# A minibinder for a Streptomyces EF-hand protein

The target, an EF-hand domain-containing protein from Streptomyces: MADIVETAARKVFDRYDVDGDGQVTADEYRKVVAELEGSEITESQAQELIDSLDTNGDRQMSFEEFWAAMNG

The starting design, a 90-residue minibinder: SPSKEKRIKIILILKNGNEESFYINLEGKTLEEVRDIVIKNLDSIFPKSGGIPILRVKIIPEGFEGNSEYLHKVLEMIIHIAMYYMLKYQ

The site was a largely hydrophobic, mostly helical surface. The binder's second helix ran past target I4, A8 and V12 toward a pocket lined by Y16, Y29, L49, L53, M61 and F66. Its third strand lay against the target's C-terminal residues, A69 to G72.

Structures and outcomes were computed, not measured, with each swap's effect inferred from a prediction model's assessment of the interface. Every trial was compared with the reference, the best design up to that point.

## The second helix and the hydrophobic pocket

Trial 1, H72L, performed on a par with the starting design in silico. The histidine had touched only target I4, while leucine also reached T7, A8 and K11. Elsewhere, binder Y84 lost its hydrogen bond to target S39. The wider contact brought no net benefit, and the swap was dropped.

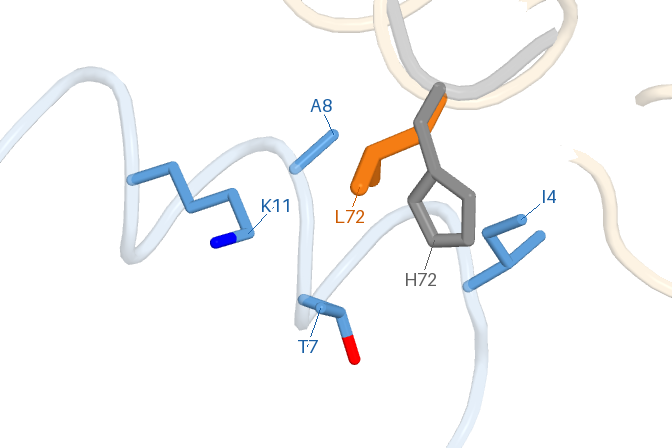
H72L beside target I4, T7, A8 and K11, with the old side chain gray, the new one orange and target residues blue. The close-ups each come from a single predicted structure, whose polar contacts are dashed; the text goes by what most predictions agree on, which may be fewer bonds.

In trial 2, M83F outperformed the reference in silico and was carried forward. Methionine had sat among target Y16, Y29, L49, L53, M61 and F66. Phenylalanine kept all of these and added M70. A broad, rigid ring probably filled this aromatic-lined pocket better than a flexible chain did.

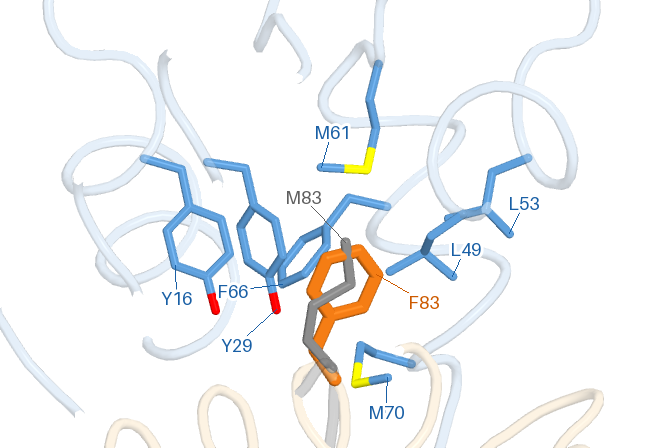
M83F among target Y16, Y29, L49, L53, M61, F66 and M70.

## Around the pocket and the target's first helix

Trial 3, P61M, made no appreciable difference in silico. Proline, in the binder's third strand, had rested against target M1 and V5, whereas methionine kept only V5. The contact with M1 seemed dispensable, but proline stayed.

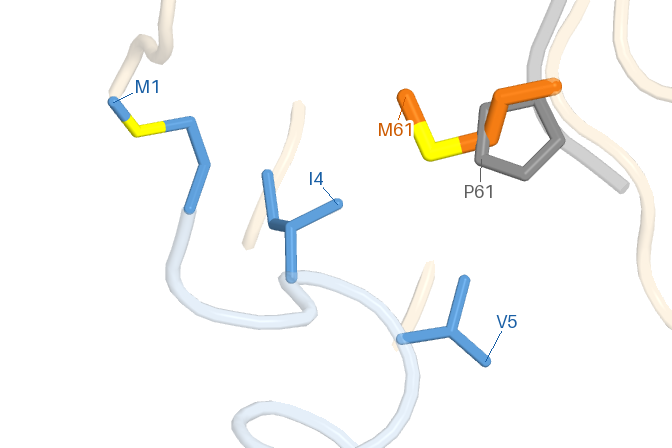
P61M near target M1, I4 and V5.

L87M, in trial 4, also matched the reference in silico. Leucine had met target I41, Q45 and L49. Methionine gave up Q45 and added Y29, A46 and I50. Either nonpolar side chain apparently suited this patch, and leucine was retained.

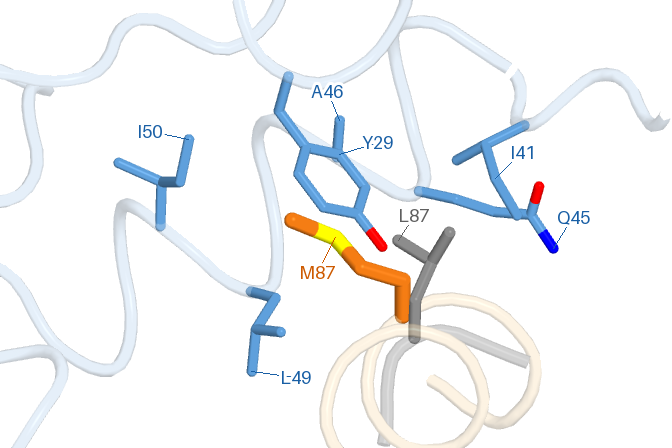
L87M with target Y29, I41, Q45, A46, L49 and I50.

Trial 5 reversed a charge with E76K, and the design held level in silico. Lysine lost the glutamate's salt bridge to target R15 but still lay against A8, K11 and V12. This suggested that the side chain's hydrocarbon stem mattered more than its charged tip. Glutamate remained in the reference.

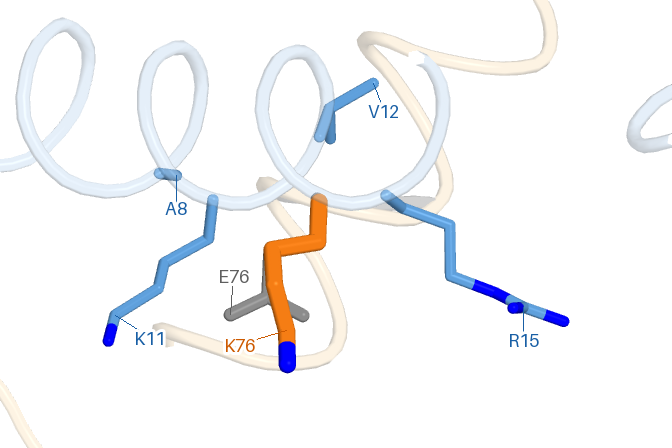
E76K alongside target A8, K11, V12 and R15.

With F64T, trial 6 neither outperformed nor underperformed in silico. The phenylalanine, in a binder loop, had leaned on target M1, and threonine made no lasting contact. Again the target's N-terminal residue seemed to contribute little. The swap was not kept.

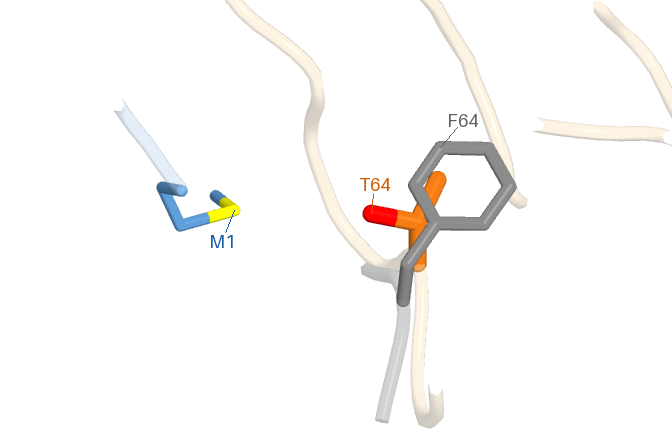
F64T near target M1.

## The strand, the helix and the adjoining loops

Trial 7, V57W, outperformed the reference in silico and replaced it. Valine had touched target M70 and formed a backbone-to-backbone hydrogen bond with A69. Tryptophan preserved both and extended the backbone bonding to G72, which neighboring binder R56 now also touched. Since the new bond involved main-chain atoms, the large ring may have helped indirectly, by settling the strand against the target's tail.

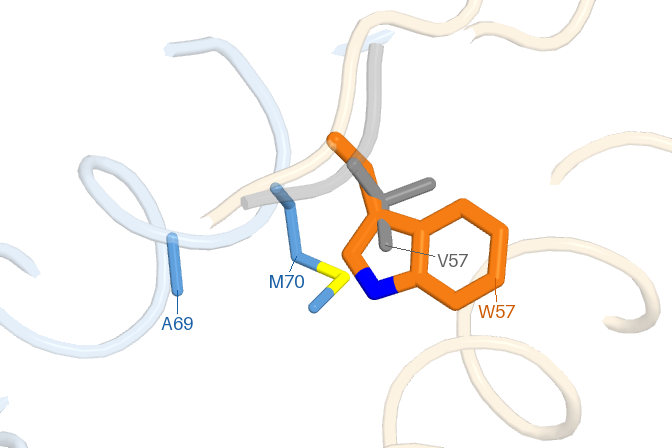
V57W beside target A69 and M70.

In trial 8, E76D+F83Y underperformed by a wide margin in silico and was discarded. The shorter aspartate lost target A8 and K11, kept V12 and formed a salt bridge with R15. Tyrosine hydrogen-bonded to target Y29 and F66 but no longer packed against Y16, L49, L53 or M61. Binder W57 also lost its bond to target G72. A hydroxyl may be hard to accommodate in so nonpolar a pocket, though the trial could not separate the swaps' effects.

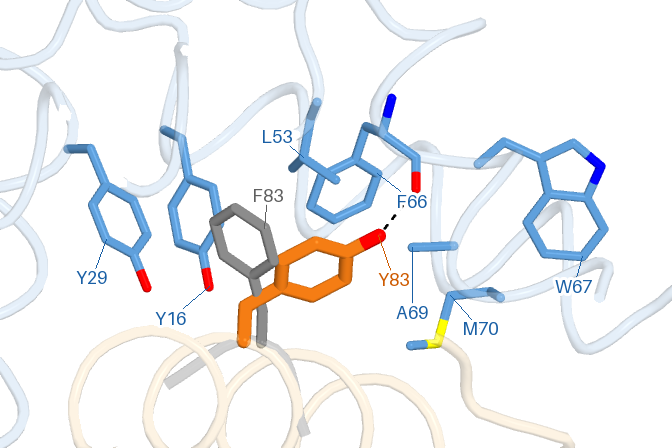
F83Y with target Y16, Y29, L53, F66, W67, A69 and M70.

Trial 9, N67E, left performance essentially unchanged in silico. Asparagine and glutamate both touched target I4 from a binder loop. That nonpolar neighbor offered the new charge no partner, and asparagine stayed.

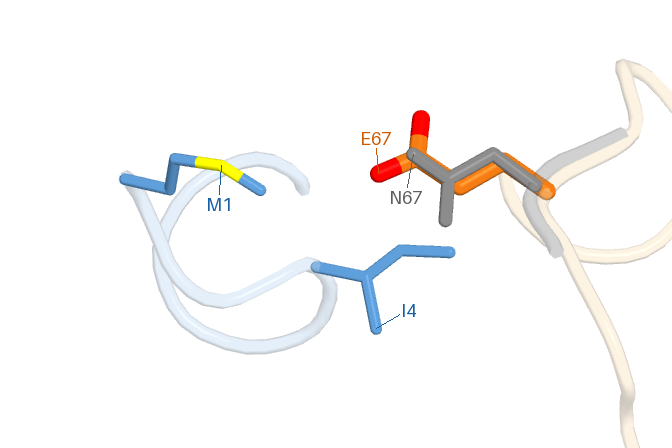
N67E near target M1 and I4.

F64Y+M86I, in trial 10, heavily underperformed in silico and was set aside. Tyrosine made no stable contact where phenylalanine had grazed target M1. Isoleucine touched target F66 and M70 as well as the methionine's partner, A69. Meanwhile, binder R56 lost target A69, and W57's backbone bonding shifted from target G72 to M70. A β-branched residue in the helix may have displaced the strand. The earlier tolerance of F64T pointed toward M86I, but neither swap was tested alone.

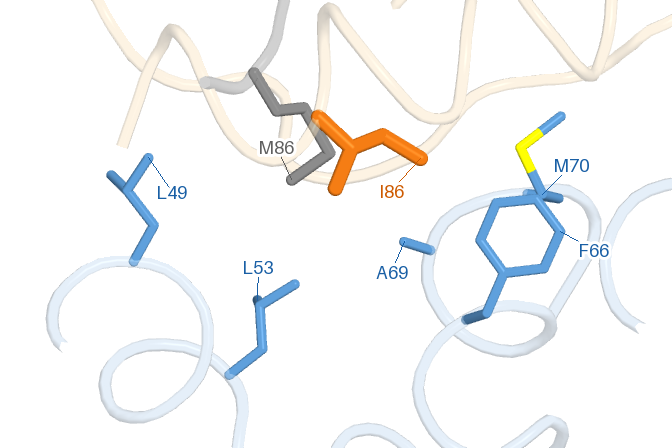
M86I with target L49, L53, F66, A69 and M70.

Trial 11 combined V34I+N67D and came out about even in silico. Position 34, in the binder's first helix, had no persistent target contact with either side chain. Aspartate touched target I4 just as asparagine had. With these contacts unaltered, neither swap was adopted.

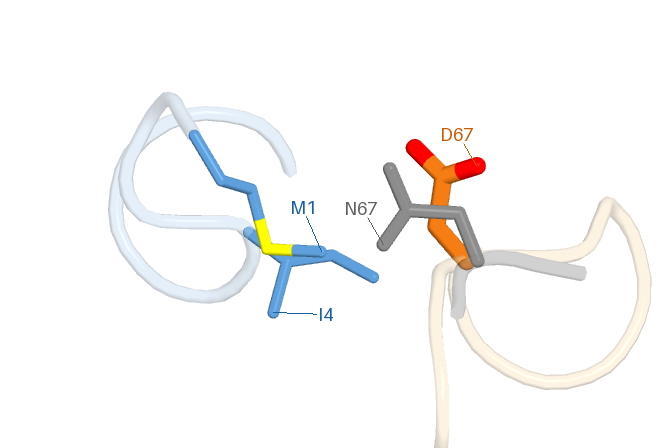
N67D near target M1 and I4.

In trial 12, R56P+E76D severely underperformed in silico and was rejected. Arginine had lain against target A69 and G72, but proline touched only N71, and binder W57 lost its backbone bonds to A69 and G72. Proline restricts the backbone and lacks an amide hydrogen, so it plausibly distorted the strand. Aspartate gained a salt bridge to target R15 while losing the packing against A8, K11 and V12. Either swap, or both, could have been responsible.

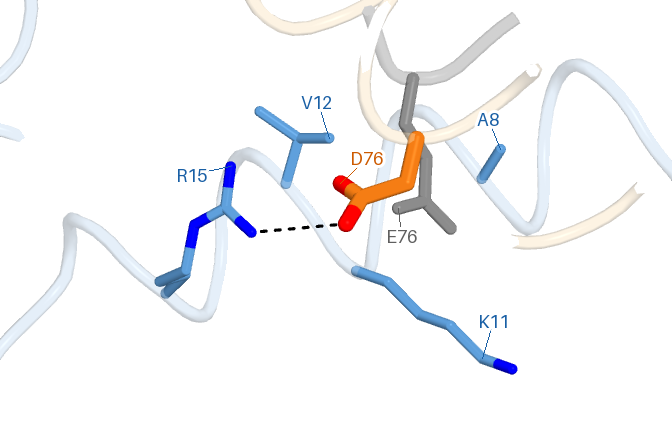
E76D alongside target A8, K11, V12 and R15.

Trial 13, R56Q+Q90S, underperformed in silico, though less steeply, and was also dropped. Glutamine 56 kept target A69 and hydrogen-bonded to the backbone of A68, but lost G72. At the binder's C-terminus, Q90 had bonded to the backbone of target Q45 and L49 and touched E48 and L49. Serine held none of these contacts. Lost reach at either position could explain the decline.

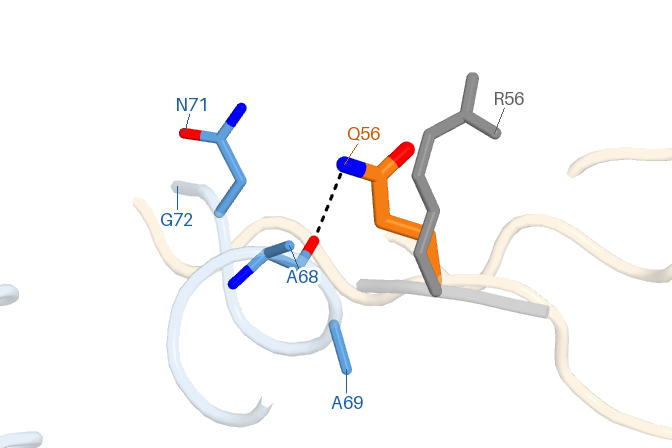
R56Q with target A68, A69, N71 and G72.

F64N, in trial 14, tied with the reference in silico and was not retained. Phenylalanine had only brushed target M1, and asparagine found no consistent partner. As with threonine, removing the ring cost nothing evident.

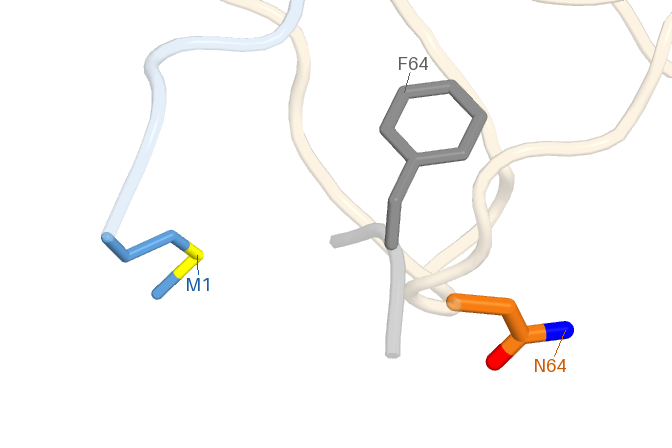
F64N near target M1.

## The nonpolar face of the second helix

Trial 15, A82P+F83L, greatly underperformed in silico, so the reference stood. Proline lost the alanine's faint contact with target M70. Leucine kept target Y29, L49 and F66 but not Y16, L53, M61 or M70, and binder W57 again lost its bond to target G72. A proline disrupting the helix and an underfilled pocket were both plausible causes.

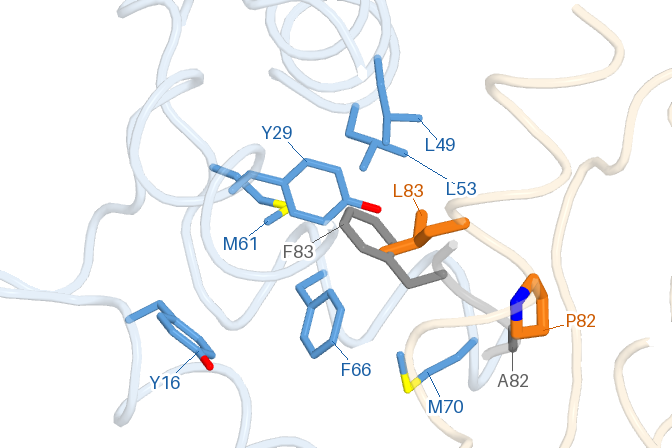
A82P+F83L with target Y16, Y29, L49, L53, M61, F66 and M70.

In trial 16, H72E+I79L outperformed the reference in silico, and both swaps were kept. Histidine had touched target I4 and T7. Glutamate retained I4 and reached K11, forming a salt bridge that leucine could not have made in trial 1. At position 79, leucine kept target A8, A9 and M70 but gave up the isoleucine's contacts with V12 and F66. The charge pair may have helped, as may leucine's greater preference for helices, but neither swap was isolated.

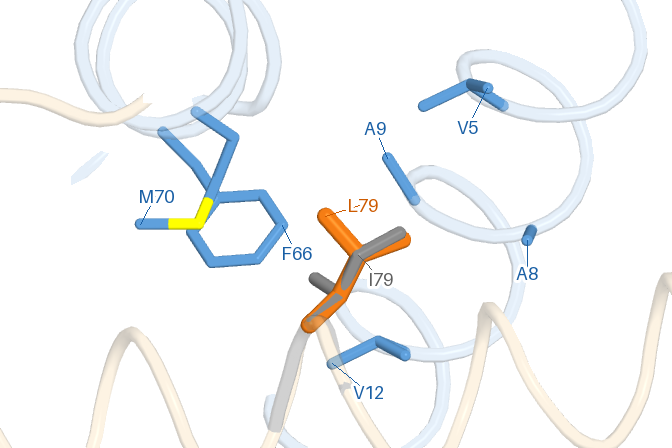
I79L among target V5, A8, A9, V12, F66 and M70.

## The complex and the target's preferences

The best design carried V57W+H72E+I79L+M83F. It far outperformed the starting design in silico, and its interface was predicted with confidence.

Its sequence: SPSKEKRIKIILILKNGNEESFYINLEGKTLEEVRDIVIKNLDSIFPKSGGIPILRWKIIPEGFEGNSEYLEKVLEMILHIAFYYMLKYQ

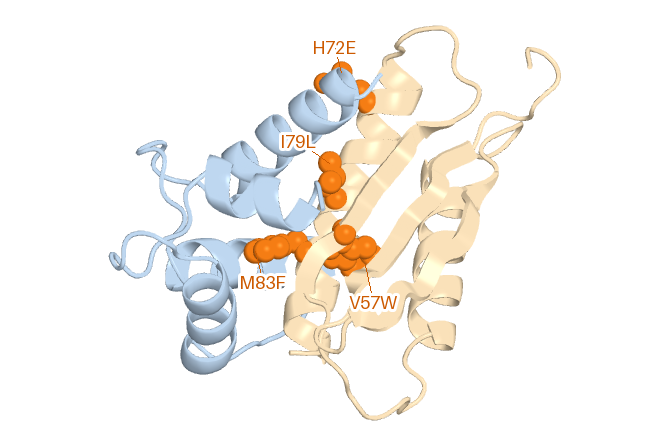
The final complex, with the target pale blue, the binder pale orange and side chains that differ from the start as orange spheres.

The predictions favored a helix with phenylalanine at binder position 83, filling the pocket around target Y16, Y29 and F66. Nonpolar L75, L79 and L87 flanked it, with methionine equally acceptable at 87. Binder H80 and Y84, never varied, supplied hydrogen bonds to target Y16, E37 and S39. Glutamate at binder 72, opposite target K11, was favored together with L79, while position 76 accepted a long side chain of either charge.

The predictions also favored tryptophan at binder 57, with the strand bonded to the backbone of target A69 and G72. The G72 bond disappeared in every large decline, whether as cause or symptom. Long polar side chains at binder 56 and 90 appeared worth keeping, whereas 61, 64 and 67 tolerated the single swaps tried.

Changes to avoid, each seen only in a pair, were proline at binder 56 or 82, aspartate at 76, tyrosine or leucine at 83, and isoleucine at 86. Extra contacts alone did not ensure better predicted binding, which seemed to depend more on a filled pocket and a well-seated strand.